Mutating an antibody against a Nautiliaceae protein

Our target was a dinitrogenase iron-molybdenum cofactor biosynthesis domain-containing protein from Nautiliaceae: MKTILLVKDGELADYPADILVDGEVRKSYNLEFECEKTGAEMVVGRSMPSMMIKKLRDNGIIFVKLNSIDELEGLEIDVNLPDEFRNKRGWKCGKKGF

The starting antibody Fv, numbered sequentially along each chain, was this: VH: QVQLQQSGADLVRPGASVKLSCTASGFTVSKRYMHWVKQRPEQGLEWIGRIHPKIGDIKYAPKFQDKATLTADTSSNTAYLQLSSLTSEDTAVYYCGRTSTFDSWGQGTTLTVSS VL: DIVMTQSQKLMSTSVGDRVSITCKASQIVKGYLAWYQQKPGQSPKPLIYLAYQRHTGVPDRFTGSGSGTDFTLTINNVQSDDLADYFCLQTYSDPYTFGAGTKLELK

Backbone model:
Amino acid sequence: MKTILLVKDGELADYPADILVDGEVRKSYNLEFECEKTGAEMVVGRSMPSMMIKKLRDNGIIFVKLNSIDELEGLEIDVNLPDEFRNKRGWKCGKKGF
Amino acid sequence: QVQLQQSGADLVRPGASVKLSCTASGFTVSKRYMHWVKQRPEQGLEWIGRIHPKIGDIKYAPKFQDKATLTADTSSNTAYLQLSSLTSEDTAVYYCGRTSTFDSWGQGTTLTVSS
Amino acid sequence: DIVMTQSQKLMSTSVGDRVSITCKASQIVKGYLAWYQQKPGQSPKPLIYLAYQRHTGVPDRFTGSGSGTDFTLTINNVQSDDLADYFCLQTYSDPYTFGAGTKLELK
């Protein structure tokens, strides 16, 4: 399941935000279009307006609310995190290979 | 309302081919992954494969690689499962589903392969 | 291929009971585990995705738990409408694979 993270300053962010997808952070102006072109089926972030969550769900895209990137390990969500995210958080690269 | 409407039941002879359809309403088929599943009483549910028409990503389960062909038609908002060289082992109910979560399922198409 | 094993093919219960249906993967599937309900003559209905998350409209008496290889669907306060077959699905590794199902019936 390809996943997009909403990110800001090396952490999960509230919508709207930059996105992390395929190991790269970039700006996004249309999250629904980003899911379409990448094949992403899941978005992870701190918050999103309920109407936007419904719009994504109507298009088969799930939203997972997490407070921080550290919570990804607990849900066992596979994401290619850049080193800057892992190094800032003390993420153990050898355990996940990220 | 998200809905997947599949083609009606079909009775075909061994050695023929068949093309099953799955027409979506409430979303655009070409913009999402569409999946196909085979169900038989003794073998349960078996994943056939997935297609993302816009990206052009198509994947088959190994046992269906030489049996199934997945296509889609954007103008009719329809996904297709073609099955070739039909045998009695292809007698089953076939479902289409949206995304890896299968958050929507078609009603199923019963295919009977009989001489 | 990852084999998904539902060791109980049939479970007998009563209305109001708590029932736990298990699913074991032959390899780690992480949190990419889903649960579906199917009644005779009907297509499967989605219940749980990402091991824990309820699909829209699914009552909160359905809960998912587990991680890695061992997963459980728990039905609290079983209703007569819950009598059906239940399947797990792993979507971590291709090919996607289903459990063989657990039928829930009345005692």
């Amino acid at each position: 399941m390809k996943t997009i993270l909403l990110v800001k300053d090396g952490e999960l962010a509230d919508y709207p935000a930059d996105i992390l997808v395929d190991g790269e952070v970039r700006k996004s102006y249309n999250l629904e279009f980003e899911c379409e072109k990448t094949g992403a089926e899941m978005v992870v972030g701190r918050s999103m307006p309920s109407m936007m969550i419904k719009k994504l769900r109507d298009n088969g895209i799930i939203f997972v609310k997490l407070n921080s990137i550290d919570e990804l390990e607990g849900l066992e969500i596979d994401v290619n995190l850049p080193d800057e995210f892992r190094n800032k958080r003390g993420w153990k690269c050898g355990k996940k290979g990220f | 309302q998200v809905q997947l409407q599949q083609s009606g039941a079909d009775l075909v002879r061994p050695g023929a081919s068949v093309k099953l359809s799955c027409t979506a309403s409430g979303f655009t088929v070409s913009k999402r992954y569409m999946h196909w599943v085979k169900q038989r009483p003794e073998q349960g549910l078996e994943w056939i494969g997935r297609i993302h028409p816009k990206i052009g990503d198509i994947k088959y389960a190994p046992k269906f690689q030489d049996k199934a062909t997945l296509t889609a038609d954007t103008s009719s908002n329809t996904a297709y499962l073609q099955l070739s060289s039909l045998t009695s082992e292809d007698t089953a109910v076939y479902y289409c589903g949206r995304t890896s979560t299968f958050d929507s399922w078609g009603q199923g198409t019963t295919l009977t392969v009989s001489s | 291929d990852i084999v998904m094993t539902q060791s109980q093919k049939l479970m007998s219960t009563s209305v109001g009971d708590r029932v736990s249906i298990t699913c074991k993967a032959s390899q780690i599937v992480k949190g990419y585990l889903a649960w579906y309900q199917q009644k005779p003559g009907q297509s499967p209905k989605p219940l749980i995705y990402l091991a824990y998350q309820r699909h829209t409209g699914v009552p909160d008496r359905f809960t998912g738990s587990g991680s890695g290889t061992d997963f459980t669907l728990t039905i609290n306060n079983v209703q007569s409408d819950d009598l059906a077959d239940y399947f797990c699905l792993q979507t971590y590794s291709d090919p996607y694979t289903f459990g063989a199902g657990t039928k829930l019936e009345l005692k």

All structures and binding outcomes here were model predictions, so experiments might tell a different story.

The first design carried heavy-chain T99Y, and the predicted verdict was a large loss against the starting antibody, our initial reference. The threonine, in CDR-H3, had rested against target E41 and G60. With tyrosine there, the antibody could not be placed reliably on the target. The site may have needed threonine's particular shape.

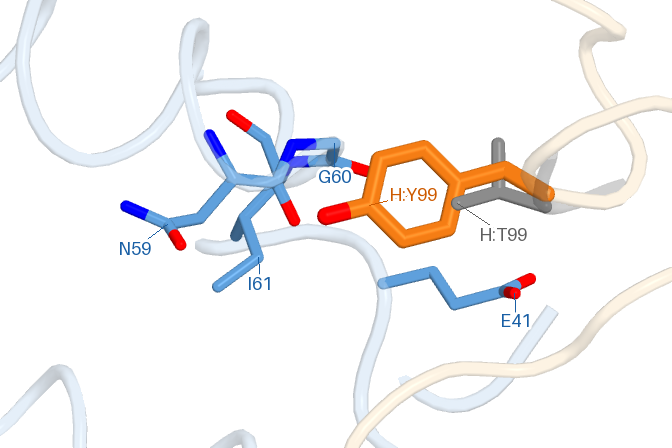
Heavy-chain T99Y is laid onto the reference pose, with the old side chain gray, the new one orange, and target E41, N59, G60 and I61 blue. Here and below, any dashes link polar atoms that lie close in one sampled model; the description keeps to bonds found in a majority of the models.

The light-chain L50V form was predicted to grip the target less tightly. In CDR-L2, leucine had leaned on target M42, whereas valine only grazed target M42, I62 and V64, probably because it was a carbon shorter. Heavy-chain T101 picked up contact with target I62, but the backbone of light-chain G68 lost its hydrogen bond to target E76. Leucine stayed.

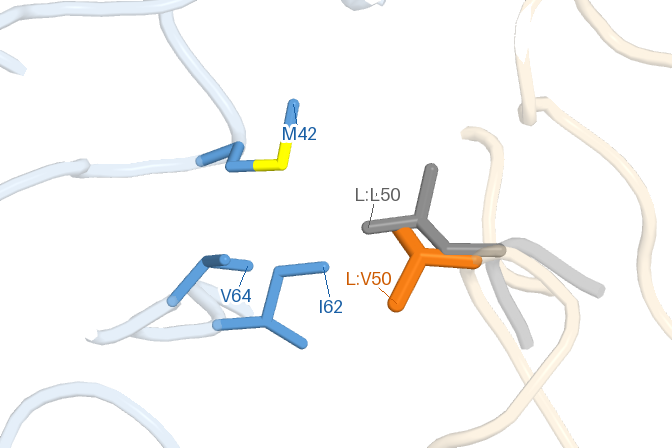
Light-chain L50V appears beside target M42, I62 and V64.

Heavy-chain D103Y/light-chain Y92N seemed to hurt modelled binding badly and was dropped. The CDR-H3 aspartate had only brushed target R57 and G60, and the CDR-L3 tyrosine had only brushed target D78, yet the new design had no dependable bound structure. Such faint contacts did not explain the loss, and neither mutation could be blamed separately.

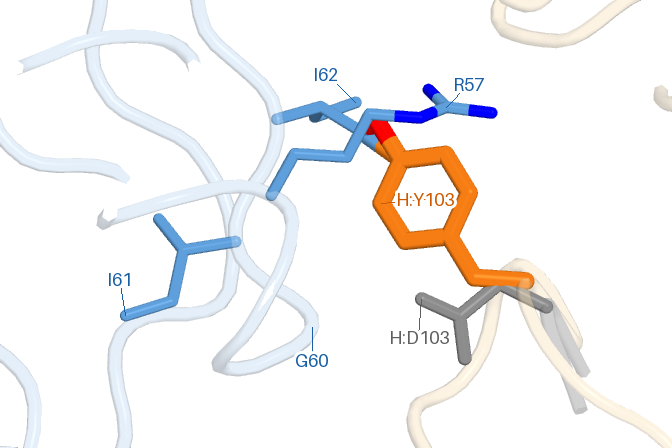
Heavy-chain D103Y is shown with target R57, G60, I61 and I62.

For heavy-chain T99L/light-chain Y49T, the computed interface bound far worse, and the reference stood. This design replaced both the threonine lying against target E41 and G60 and a framework tyrosine lying against target I62. No convincing complex emerged. A poor fit for leucine, the loss of an aromatic surface, or both could have been responsible.

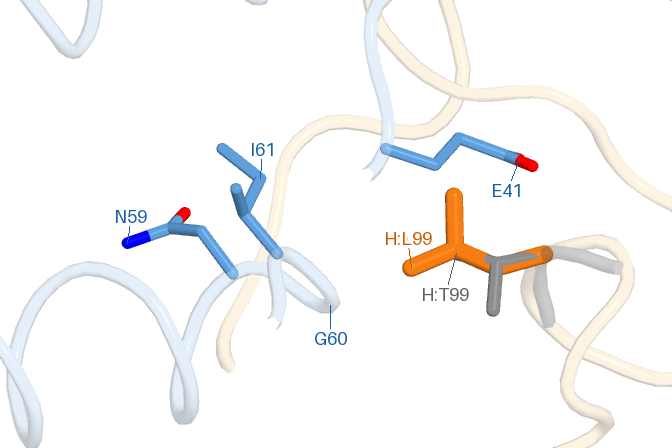
Heavy-chain T99L is overlaid on the reference pose near target E41, N59, G60 and I61.

Once heavy-chain K31E/I55K was introduced, the predicted interaction weakened sharply. In the reference, heavy-chain K31 of CDR-H1 formed a salt bridge with target E36, while heavy-chain I55 of CDR-H2 sat against target K37 and T38. Each mutation would have brought like charges together, so repulsion was a reasonable inference, although there was no trustworthy structure to check. Neither was kept.

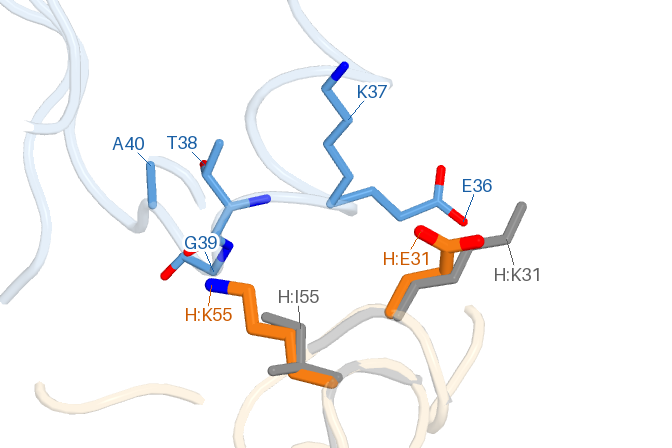
Heavy-chain K31E/I55K is superimposed on the reference pose beside target E36, K37 and T38.

Next came heavy-chain D103Q/light-chain Y32D, and the computed verdict was a large loss. The heavy-chain aspartate had made only glancing contacts, but the CDR-L1 tyrosine had nestled against target M1 and I77 and hydrogen-bonded to the backbone of target D78. Trading that ring for a negative charge near an acidic stretch looked costly, though the pairing left its share unknown. The design found no clear binding position and was set aside.

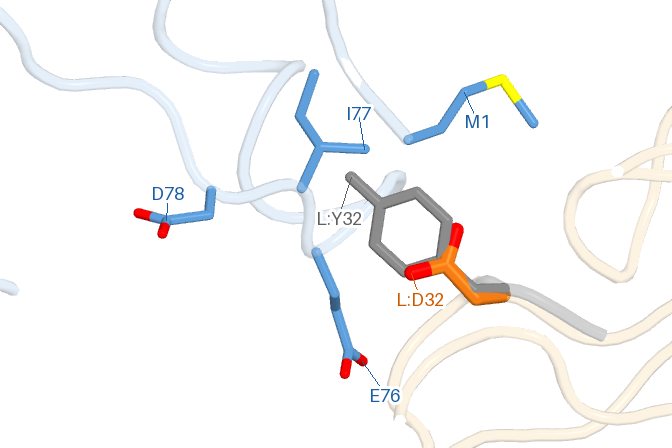
Light-chain Y32D is drawn with target M1, E76, I77 and D78.

The light-chain Q53L form was predicted to hold the target more tightly. Glutamine at this CDR-L2 position had made no consistent contact, while leucine lightly touched target V64 and L75. The contact was modest, but a nonpolar side chain plausibly suited those two hydrophobic neighbours better than an amide did. This design became the reference.

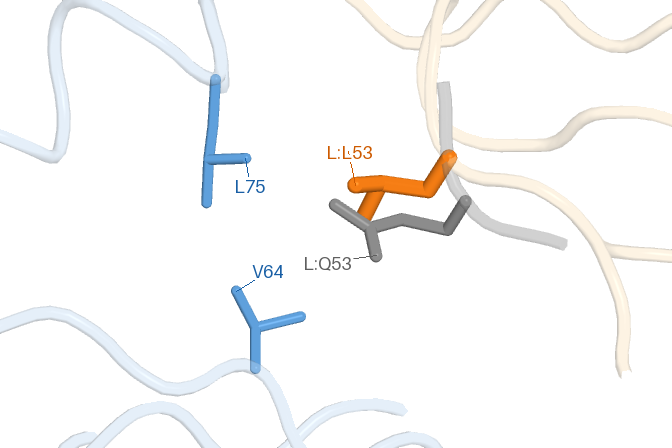
Light-chain Q53L appears alongside target V64 and L75.

Heavy-chain T99D/light-chain Y92S appeared to damage predicted binding severely and was discarded. It replaced the threonine against target E41 and G60, along with the tyrosine skimming target D78, and the bound arrangement became uncertain. Losing threonine's fit may again have mattered, perhaps compounded by an acid facing target E41, but the two mutations were not separated.

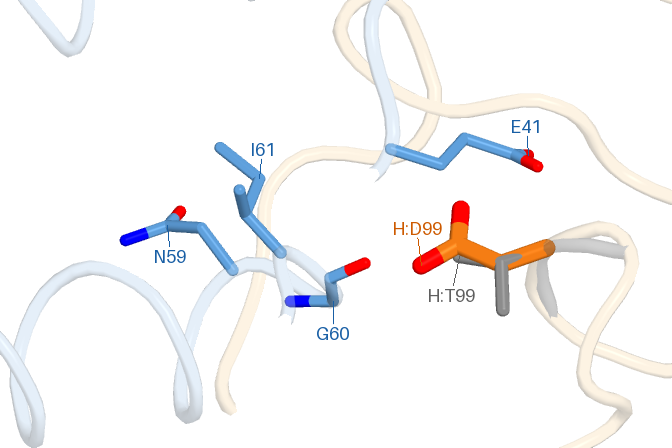
Heavy-chain T99D is placed on the reference pose with target E41, N59, G60 and I61.

For heavy-chain T99S/light-chain G31Q, the modelled interface bound worse. Serine exchanged threonine's packing for hydrogen bonds to target E41 and the backbone of target G60. In CDR-L1, glutamine settled against target L75, where glycine had only grazed target L75 and E76. The new contacts apparently did not repay what was given up, and the reference was unchanged.

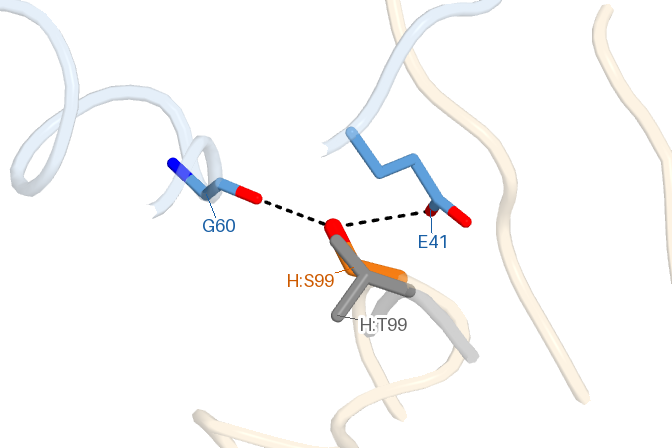
Heavy-chain T99S is shown next to target E41 and G60.

Once light-chain K30H/Y52N went in, the computed interaction weakened. Histidine in CDR-L1 preserved lysine's contact with target E76 but not its salt bridge to target D78, as one might expect of a shorter, mostly neutral side chain. Asparagine in CDR-L2 gave up tyrosine's contact with target L75, and light-chain L50 lost its packing against target M42. Any of these could have contributed, and the pair went no further.

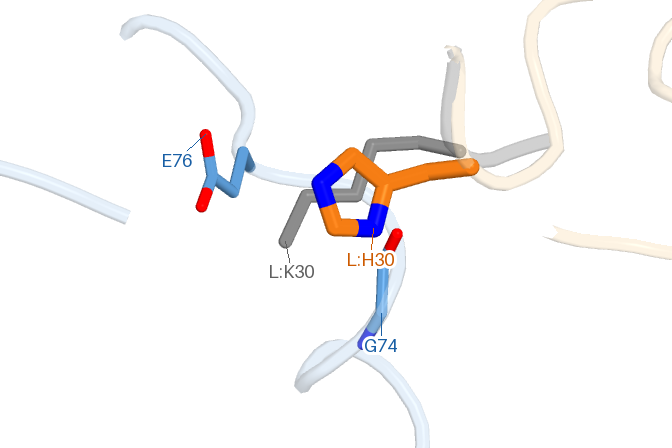
Light-chain K30H appears near target G74 and E76, with the reference laid onto the new pose.

On heavy-chain R98K, the predicted verdict was a large loss. This CDR-H3 arginine had hydrogen-bonded to the backbone of target R57 and D58 while lying along target N59 and G60. Lysine retained the charge but yielded no reliable complex, suggesting that the site depended on arginine's flat guanidinium group and its several hydrogen-bond donors. Arginine stayed.

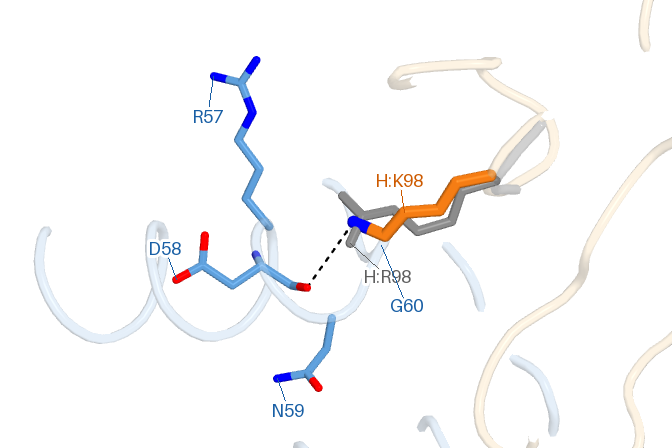
Heavy-chain R98K is drawn beside target R57, D58, N59 and G60.

The form carrying heavy-chain T99S alone was predicted to grip far less tightly than the reference, and was not kept. Serine preserved the hydroxyl and removed just a methyl group, yet the model could no longer settle on a complex. With both larger and smaller replacements faring poorly, threonine's close fit against target E41 and G60 seemed the likely requirement. The contacts did not establish why serine had cost less alongside light-chain G31Q.

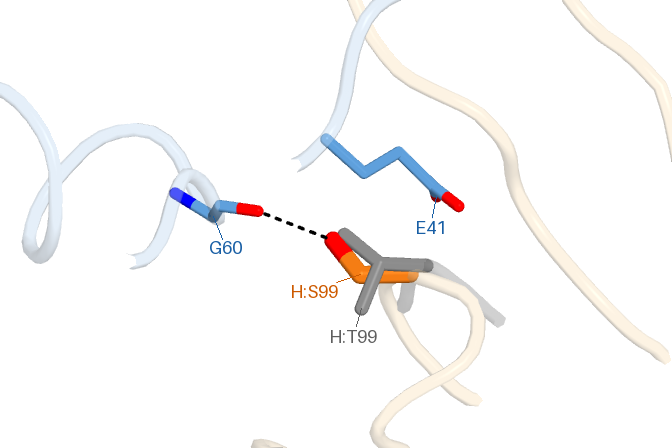
Heavy-chain T99S appears with target E41 and G60.

Heavy-chain G26W/T101F seemed to help predicted binding. In CDR-H3, threonine had contacted target M1 and I62, and phenylalanine kept both while reaching target E41 and M42. Heavy-chain S100 also gained contact with target M1, although light-chain Y52 lost its packing against target L75. In CDR-H1, tryptophan merely brushed target D58, as glycine had. The phenyl ring covering a largely hydrophobic patch was the more visible explanation, but it was never tested alone. Both mutations entered the reference.

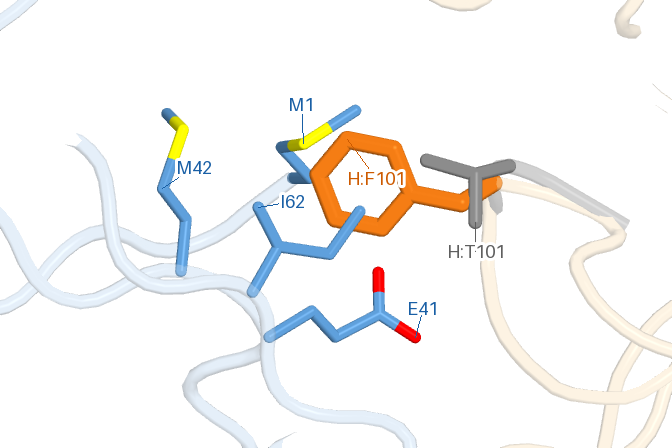
Heavy-chain T101F is shown among target M1, E41, M42 and I62.

For heavy-chain Y33S/D103N, the interface was expected to bind far worse, so the reference held. The CDR-H1 tyrosine had lain against target G39, and the aspartate had skimmed target R57 and G60. Glycine leaves backbone exposed for a ring to cover, which serine probably could not do. Still, no dependable structure emerged, and every design altering heavy-chain D103 had fared badly, so either mutation might have been responsible.

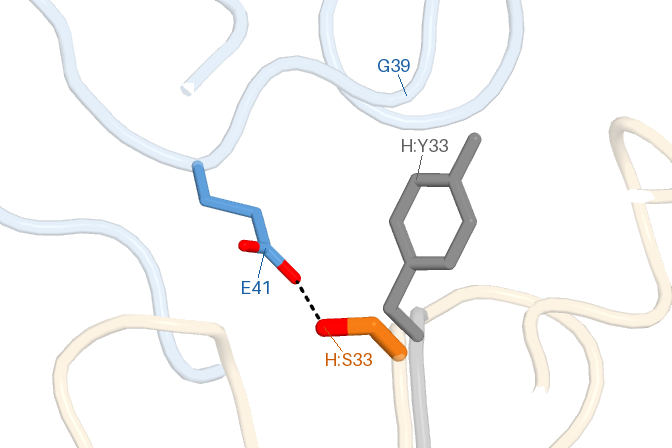
Heavy-chain Y33S is drawn near target G39 and E41.

Once heavy-chain K54H/light-chain Y92R was introduced, the predicted interaction strengthened. In CDR-L3, arginine formed a salt bridge with target D78, which tyrosine had hardly reached. In CDR-H2, histidine stayed against target E36, with a hydrogen bond replacing lysine's salt bridge, and heavy-chain K31 lost its own bridge to that glutamate. The new charge pair and hydrogen bond may have outweighed those losses. The mutations shared the credit, and this design became the reference.

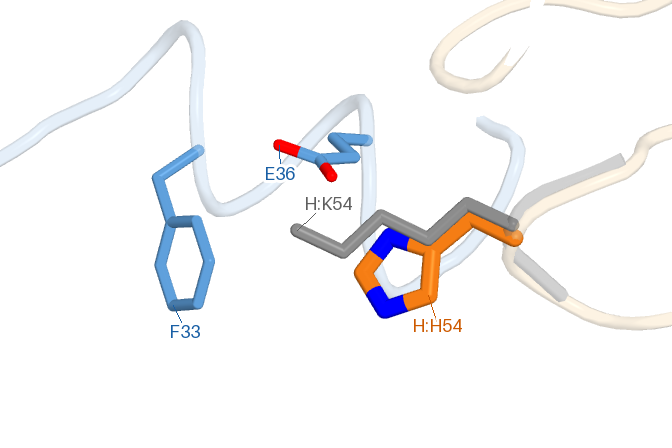
Heavy-chain K54H appears beside target F33 and E36.

On light-chain G31W, the computed verdict was a large loss. Glycine had shared a backbone-to-backbone hydrogen bond with target E76. Tryptophan gave that up and lay against target V64 and L75. Meanwhile, light-chain K30 lost its salt bridge to target D78, light-chain Y32 its packing against target I77, and heavy-chain V2 its packing against target D58. As the earlier glutamine design also hinted, a side chain here may have disturbed the loop's close approach. Glycine stayed.

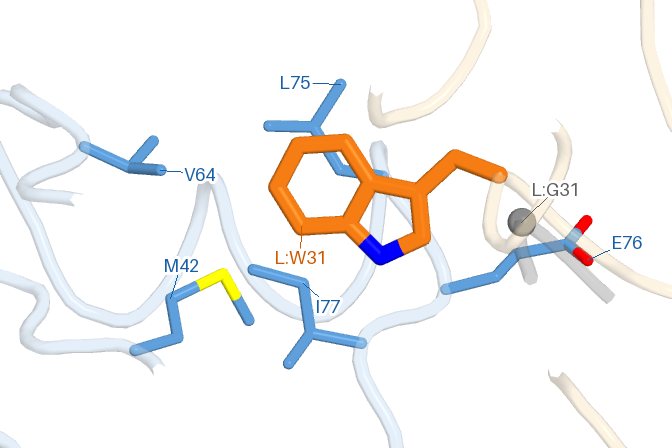
Light-chain G31W is shown with target V64, L75, E76 and I77.

The best design overall, predicted to bind far better than the start, combined heavy-chain G26W/K54H/T101F with light-chain Q53L/Y92R: VH: QVQLQQSGADLVRPGASVKLSCTASWFTVSKRYMHWVKQRPEQGLEWIGRIHPHIGDIKYAPKFQDKATLTADTSSNTAYLQLSSLTSEDTAVYYCGRTSFFDSWGQGTTLTVSS VL: DIVMTQSQKLMSTSVGDRVSITCKASQIVKGYLAWYQQKPGQSPKPLIYLAYLRHTGVPDRFTGSGSGTDFTLTINNVQSDDLADYFCLQTRSDPYTFGAGTKLELK

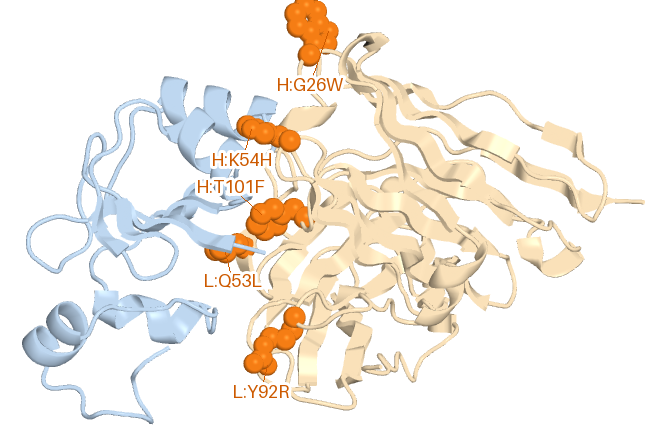
The whole final complex shows the target in pale blue and the antibody in pale orange, with side chains that differ from the start as orange spheres.

So what did this target want from a binder? In CDR-H3, the predictions favored heavy-chain R98 for its hydrogen bonds to the target backbone and heavy-chain T99 for its fit against target E41 and G60, with heavy-chain S100 hydrogen-bonding to that glutamate. Over the hydrophobic surface of target M1, M42, I62 and V64, they favored nonpolar side chains with enough reach: light-chain L50 and L53 and, on paired evidence, heavy-chain F101.

Around the acidic target E76 and D78, the favored arrangement had positive light-chain K30 and R92, a side-chain-free light-chain G31 and an aromatic light-chain Y32. It also offered target E36 a hydrogen bond from heavy-chain H54 and retained the rings of heavy-chain Y33 and light-chain Y49 and Y52. Apart from the glycine, these preferences rested on paired mutations.

The predictions argued against even conservative swaps at heavy-chain R98 and T99, against shortening light-chain L50, and against bulk at light-chain G31. More tentatively, they discouraged placing like charges face to face and disturbing heavy-chain D103, however little it appeared to touch.